Biochemist: This site on a GNAT family acetyltransferase from Oceanotoga mixes glycine-rich strands, hydrophobic side chains and charges. How can a nanobody satisfy both polar backbone and greasy surface?

The target: MKSLLKDIQICKKNYSDYIRYEIYHKKENARIGSISLKGILFINESLKKGYEFGYGINKDFWNKGIMTESVKLFSNDFFTNFKQYVLYAETLKGNIASQKVLRNNDFKIIYEKTLTYIWLKEKSF

The starting nanobody: QVQLVESGGGSVQAGGSLRLSCAASGSISSLQYLAWFRQAPGKGREGVAVIGRVIVYADAVKGRFTISQDNAKNTLYLQMNSLKPEDTAMYYCAAKDRYYWYSDNFIDEKDYYWGQGTQVTVSS

Here is the predicted structure of the unmutated complex.
Amino acid sequence: MKSLLKDIQICKKNYSDYIRYEIYHKKENARIGSISLKGILFINESLKKGYEFGYGINKDFWNKGIMTESVKLFSNDFFTNFKQYVLYAETLKGNIASQKVLRNNDFKIIYEKTLTYIWLKEKSF
Amino acid sequence: QVQLVESGGGSVQAGGSLRLSCAASGSISSLQYLAWFRQAPGKGREGVAVIGRVIVYADAVKGRFTISQDNAKNTLYLQMNSLKPEDTAMYYCAAKDRYYWYSDNFIDEKDYYWGQGTQVTVSS
Repeated sequence: MKSLLKDIQICKKNYSDYIRYEIYHKKENARIGSISLKGILFINESLKKGYEFGYGINKDFWNKGIMTESVKLFSNDFFTNFKQYVLYAETLKGNIASQKVLRNNDFKIIYEKTLTYIWLKEKSF
Repeated sequence: QVQLVESGGGSVQAGGSLRLSCAASGSISSLQYLAWFRQAPGKGREGVAVIGRVIVYADAVKGRFTISQDNAKNTLYLQMNSLKPEDTAMYYCAAKDRYYWYSDNFIDEKDYYWGQGTQVTVSS
């Protein structure tokens, strides 16, 4: 497999209420997706302070490993800049594609709601 | 902005059926998630069924309830068969704007548009 990072660029942008990483196809200079951080979230009092995030990519780029690599780059940047925080994500129980992205990035399911799973990743030492 | 109005609730004996409807004031084809939630007295609101990237049902209703949508009528439905007293609750229609193309979104339910609810009461 050719390196997907060669053709993909991720650009961090700061907004007043959130941070967004835009995913670009380098040669076409076109945005193909994004990763967004929402503010600090507590699921319950015993959970670590952290950020929820979500992500999307144009359907034409699905199943090519691009989203998995993009989340990897994003999470590395996140833990470099937000050392005391964890990352949370939520997936529908049947959304296998999104669950694979999270599993391949070392997220673990920590809580189950009626329709969804809540995932967590902590900084690796 | 989207407004959601539920209808079709009522009282029924156990084993009966009801069909809930949720009329939307805007196009539901632009919404990412269409869902039914319910809240029994003294309990928290819980998800019942969702149409998102996939259709998901709560374990308690699998095989008995069916969620569907009619984009031409801007309406979300919940067909409820084999009703049990445990299904007694206020049922809410909910929707989220299209926000992401891949992941299922943020954890917090306050990002949903909510209807006012319709009561379902199942007597034994």

Structural biologist: We can only ask the models, since every structure and outcome here is computed, not measured. Numbering is sequential along each chain, and all mutations are in the nanobody.

Biochemist: What about p.Tyr57Arg? That CDR2 tyrosine grazes the target's Thr114 and Leu115.

Structural biologist: Predicted affinity is essentially unchanged, so the parent sequence stays. Arginine only brushes target Leu115, suggesting a peripheral position.

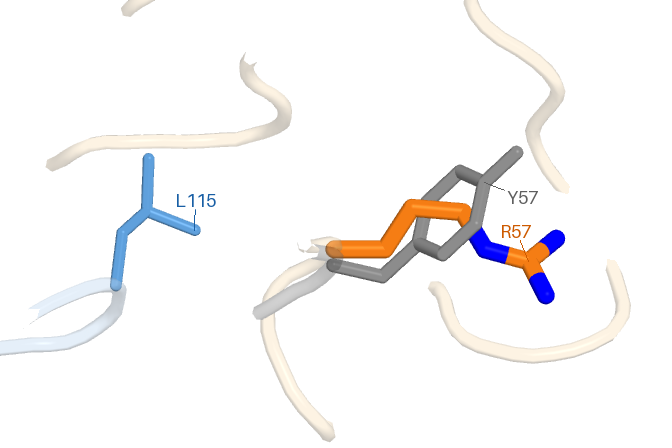
The p.Tyr57Arg site beside target Leu115, with the old side chain gray, the new one orange and target residues blue. Throughout, dashed lines are the polar contacts of just the one model drawn; the text goes by what most predictions agree on, which may be fewer bonds.

Biochemist: And p.Phe106Ser, in CDR3? The ring lightly touches target Glu52 and Glu90.

Structural biologist: It ranks lower, although Ser106's backbone hydrogen-bonds to target Glu52 and binder Asn105 now meets target Gly54. These gains don't explain the decline.

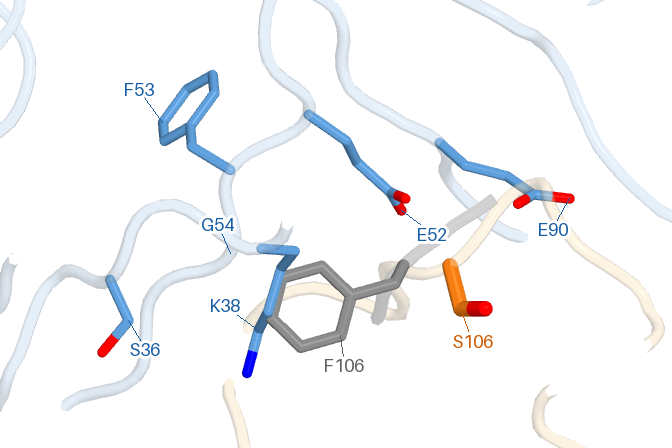
Mutation p.Phe106Ser near target Lys38, Glu52 and Glu90.

Biochemist: Consider p.Leu31Phe + p.Asn105Thr + p.Phe106Pro + p.Ile107Phe. Leu31 has no steady contact, while Asn105 and Phe106 skim target Glu52 and Glu90. Ile107 rests against those, plus target Leu41, Ile43 and Ile118, and its backbone bonds to Glu90.

Structural biologist: This is a far poorer predicted binder, with no reliable placement. Proline might distort CDR3, but no mutation can be singled out.

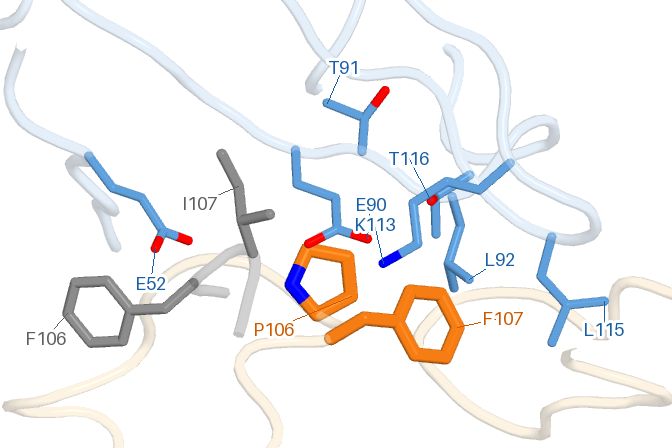
Mutations p.Ile107Phe and p.Phe106Pro, overlaid on the parent pose near target Glu52, Glu90 and Leu92.

Biochemist: How does p.Phe106Asn fare, replacing that same lightly touching ring?

Structural biologist: Predicted affinity decreases sharply, and the complex becomes uncertain. Such faint contacts can't explain that; perhaps this position influences the loop's shape.

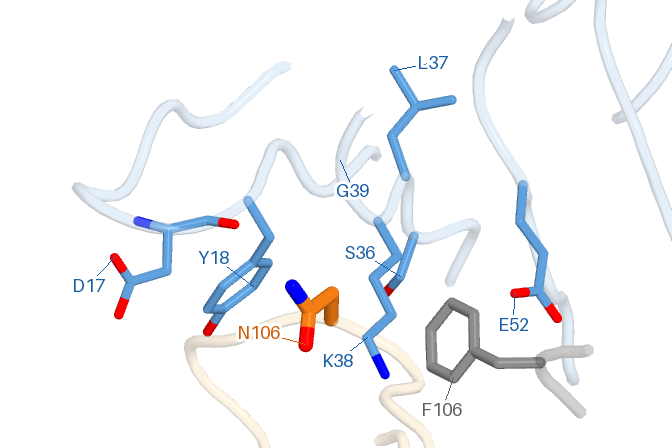
Mutation p.Phe106Asn, overlaid on the parent pose near target Ser36, Lys38 and Glu52.

Biochemist: Take p.Arg53Gln + p.Asn105Met + p.Phe106Tyr + p.Ile107Phe. Arg53 lies against target Trp62, and the others sit as before, by target Glu52 and Glu90.

Structural biologist: It ranks higher and becomes the parent sequence. Gln53 hydrogen-bonds to target Asn95, Met105 packs against target Tyr55, and Phe107 rests on target Glu90, which Tyr106 only grazes. Methionine's flexible, nonpolar chain plausibly suits an aromatic neighbour, though the credit is shared.

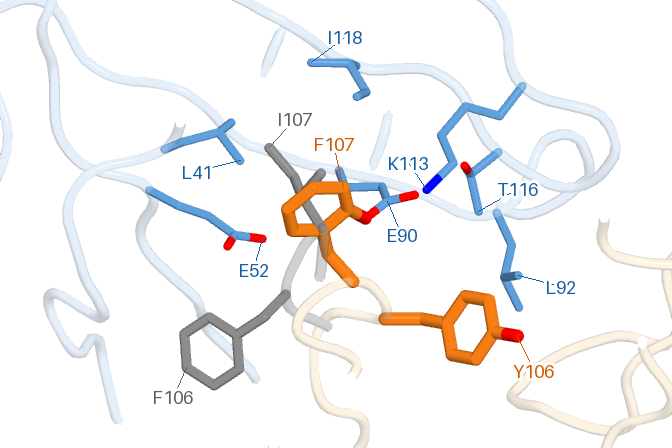
Mutations p.Ile107Phe and p.Phe106Tyr near target Glu52, Glu90 and Leu92.

Biochemist: What of p.Asp104Val? The aspartate now just brushes target Tyr55.

Structural biologist: That is predicted to diminish binding. The nanobody shifts, leaving Val104 grazing target Glu90, while binder Trp101 loses target Arg31 and Ile32. Aspartate may help set the loop's conformation.

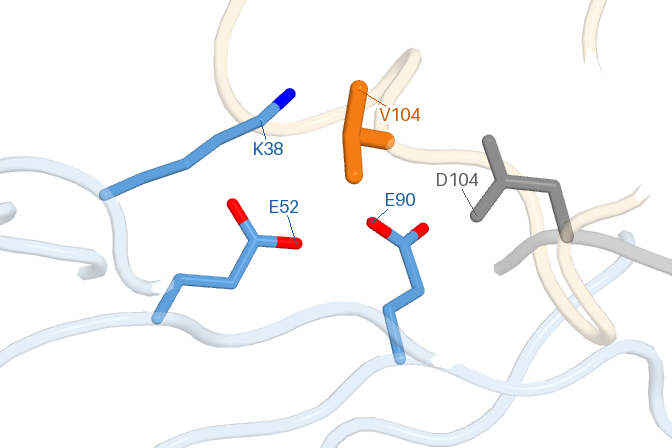
Mutation p.Asp104Val near target Lys38, Glu52 and Glu90, with the parent overlaid on the new pose.

Biochemist: And p.Gly52Gln + p.Tyr57Asp + p.Asp108Thr? The old residues skim the target's Leu92, Thr114 and Leu115, and Glu52, respectively.

Structural biologist: It is far inferior by the score, with no dependable binding mode. Glutamine may not fit where glycine sat, but the cause is unresolved.

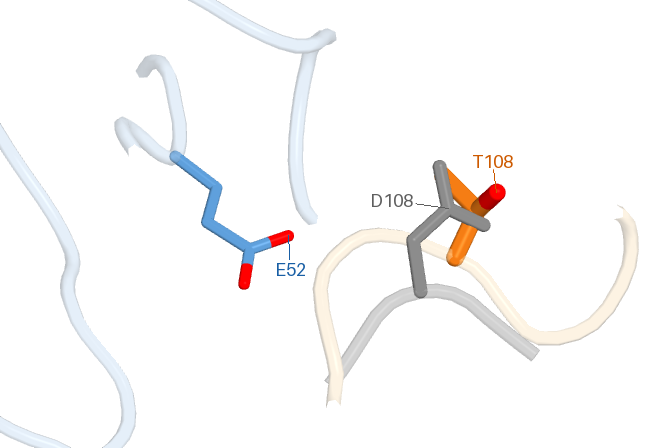
Mutation p.Asp108Thr, overlaid on the parent pose beside target Glu52.

Biochemist: Now p.Val54Ile + p.Tyr106His + p.Phe107Met. Val54 contacts target Gly94; Tyr106 grazes target Glu90, and Phe107 leans on it.

Structural biologist: The mutant is a poorer predicted binder. Yet Ile54 adds target Asn95, and both His106 and Met107 make backbone hydrogen bonds to target Glu90. Binder Trp101 does lose target Ile32, but the contacts give no clear explanation.

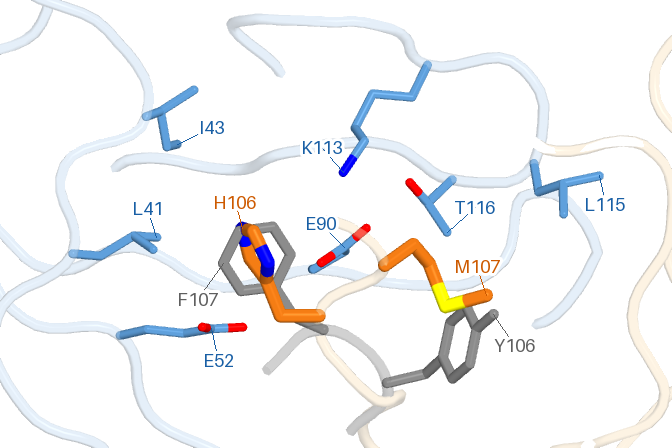
Mutations p.Phe107Met and p.Tyr106His near target Leu41, Glu52 and Glu90.

Biochemist: What about p.Gln53Arg + p.Val54Ile + p.Met105Pro + p.Tyr106Gly? In order, the originals touch target Asn95, Gly94, Tyr55 and, faintly, Glu90.

Structural biologist: It ranks much lower, and the pose moves. Arg53 and Ile54 gain contacts, but Pro105 leaves target Tyr55 and Gly106 holds nothing steadily. A proline-glycine pair favors turns and may redirect the loop.

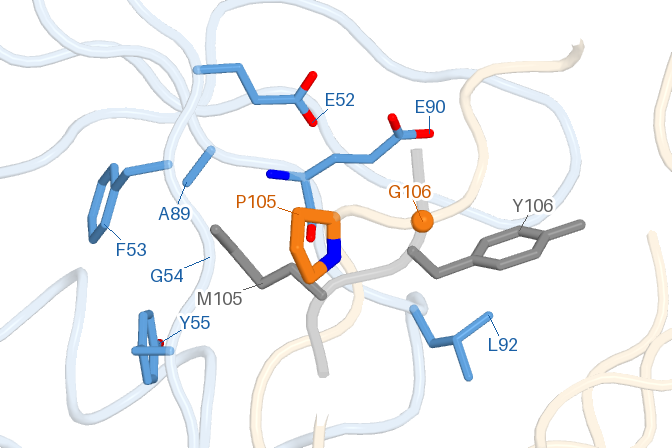
Mutations p.Met105Pro and p.Tyr106Gly near target Glu52, Tyr55 and Glu90.

Biochemist: Consider p.Tyr57Trp + p.Ala58Ile + p.Ser103Gly + p.Phe107Leu. Tyr57 and Ala58 skim target Thr114 and Leu115, Ser103 brushes target Tyr55 through Ile57 and Trp62, and Phe107 sits on target Glu90.

Structural biologist: Predicted affinity decreases steeply, and no convincing complex emerges. Added CDR2 bulk or a looser CDR3 could be responsible.

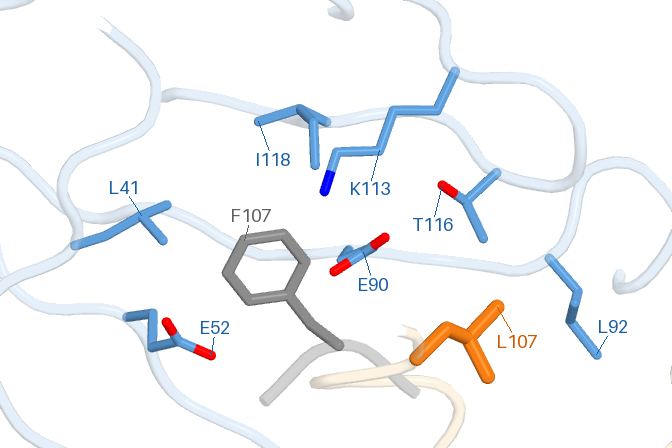
Mutation p.Phe107Leu near target Glu90, Leu92 and Thr116.

Biochemist: And p.Val54Asn + p.Tyr57Leu + p.Tyr102Ile + p.Phe107Tyr? Tyr102 covers target Gly33, Gly56, Ile57 and Asn58 and hydrogen-bonds to target Ser34. The others meet target Gly94, Thr114, Leu115 and Glu90 as before.

Structural biologist: This is predicted to diminish binding greatly. Asn54 and Leu57 change little and Tyr107 adds target Leu92 and Thr116, but Ile102 has no stable contact. Glycines leave backbone exposed, which a flat ring probably covers better than a branched chain.

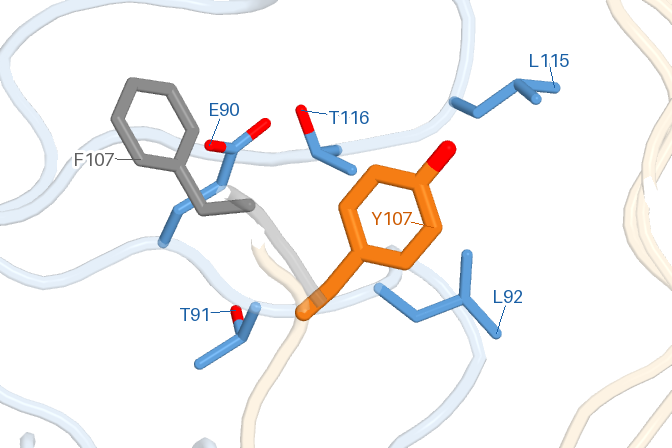
Mutation p.Phe107Tyr near target Glu90, Leu92 and Thr116, with the parent overlaid on the new pose.

Biochemist: How about p.Gln53Lys + p.Val56Phe + p.Asp104Ile? Gln53 bonds to target Asn95, Val56 nestles against target Leu92 and Leu115, and Asp104 grazes target Tyr55.

Structural biologist: It ranks far lower and cannot be placed with confidence. Phenylalanine might crowd the leucines, and replacing Asp104 with the similar valine was already unfavorable.

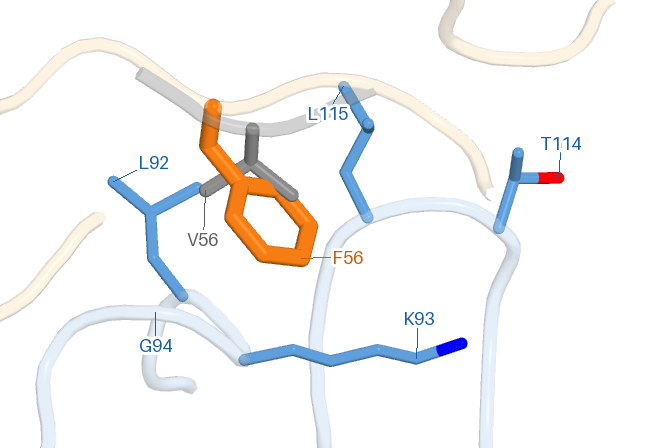
Mutation p.Val56Phe near target Leu92 and Leu115.

Biochemist: Take p.Tyr102His + p.Tyr106Thr + p.Asp108Asn. Tyr102 covers that glycine patch, Tyr106 skims target Glu90, and Asp108 skims target Glu52.

Structural biologist: This is a better predicted binder and the new parent sequence. His102 keeps most of the patch and the bond to target Ser34. Thr106 packs on target Gly54 and Tyr55, hydrogen-bonding to the latter's backbone. Asn108 meets target Lys38 and bonds to target Glu52, plausibly helped by shedding a repulsive charge. Binder Met105 also reaches target Gly56, Met67 and Asn95. No mutation's share is isolated.

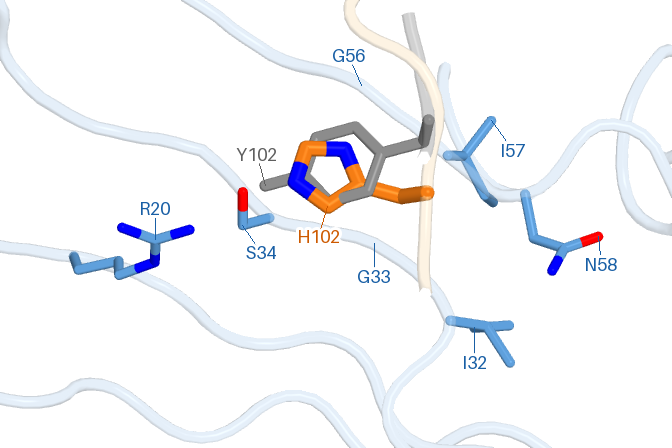
Mutation p.Tyr102His near target Gly33, Ser34, Gly56 and Ile57.

Biochemist: And p.Arg98Gly? The arginine has no steady target contact.

Structural biologist: It is inferior by the score. Glycine makes none either, but binder Gln53 loses target Asn95 and binder His102 loses target Gly33. Arginine may brace the loop.

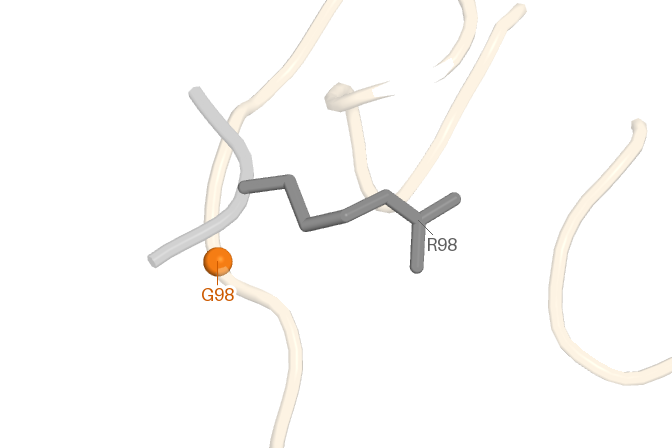
Mutation p.Arg98Gly, with the parent overlaid on the new pose and no target residue nearby.

Biochemist: What about p.Tyr112Phe, which also lacks a steady contact?

Structural biologist: Predicted affinity increases, making this the parent sequence. Phe112 stays off the target, while binder Thr106 gains a backbone-to-backbone bond with target Tyr55 and binder Met105 leaves target Gly56. The effect is presumably indirect.

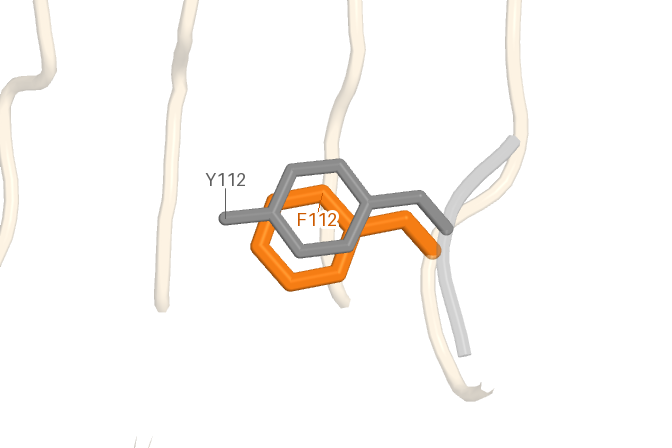
Mutation p.Tyr112Phe, with no target residue nearby.

Biochemist: Consider p.Gln53Arg + p.His102Tyr + p.Met105Thr + p.Thr106Pro. Gln53 contacts target Asn95, and His102 the glycine patch. Met105 sits among target Tyr55, Trp62, Met67, Ala97 and Ser98, and both it and Thr106 pair with target Tyr55's backbone.

Structural biologist: It is a much poorer predicted binder. Arg53 moves to target Trp62 and Tyr102 stays near the patch, but Thr105 only grazes target Tyr55 and Gly56, and Pro106 packs without hydrogen bonding. Threonine is probably too short for the pocket, and proline has no backbone NH to donate.

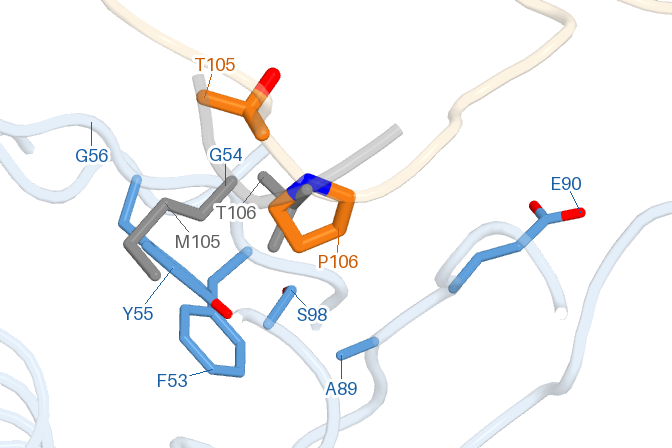
Mutations p.Met105Thr and p.Thr106Pro near target Gly54, Tyr55 and Ser98.

Biochemist: Which design comes out best?

Structural biologist: The one carrying p.Arg53Gln + p.Tyr102His + p.Asn105Met + p.Phe106Thr + p.Ile107Phe + p.Asp108Asn + p.Tyr112Phe. It ranks far higher than the start, with a confidently modelled interface.

Its sequence: QVQLVESGGGSVQAGGSLRLSCAASGSISSLQYLAWFRQAPGKGREGVAVIGQVIVYADAVKGRFTISQDNAKNTLYLQMNSLKPEDTAMYYCAAKDRYYWHSDMTFNEKDFYWGQGTQVTVSS

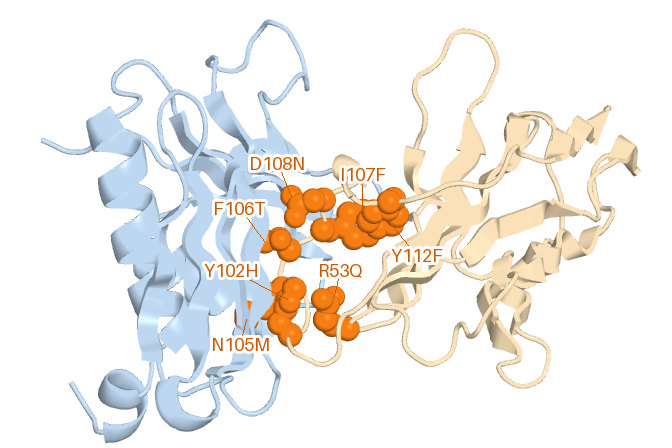
The final complex, with the target pale blue, the binder pale orange and changed side chains as orange spheres.

Biochemist: So what does this target want?

Structural biologist: The predictions favor a CDR3 that pairs its backbone with target Tyr55, Ile57 and Glu90. On the binder, that goes with a flat polar ring at 102, a long hydrophobic chain at 105, threonine at 106, an aromatic at 107 and a neutral amide at 108, although these arrived in groups. Binder Asp111 forms a salt bridge with target Lys38, and compact valines at 50 and 56 meet target Leu115.

The predictions also favor keeping the binder's Arg98 and Asp104 and having phenylalanine at 112, despite little direct contact. They argue against serine or asparagine at 106 and, less certainly, proline at 105 or 106, isoleucine at 102 and extra bulk in CDR2.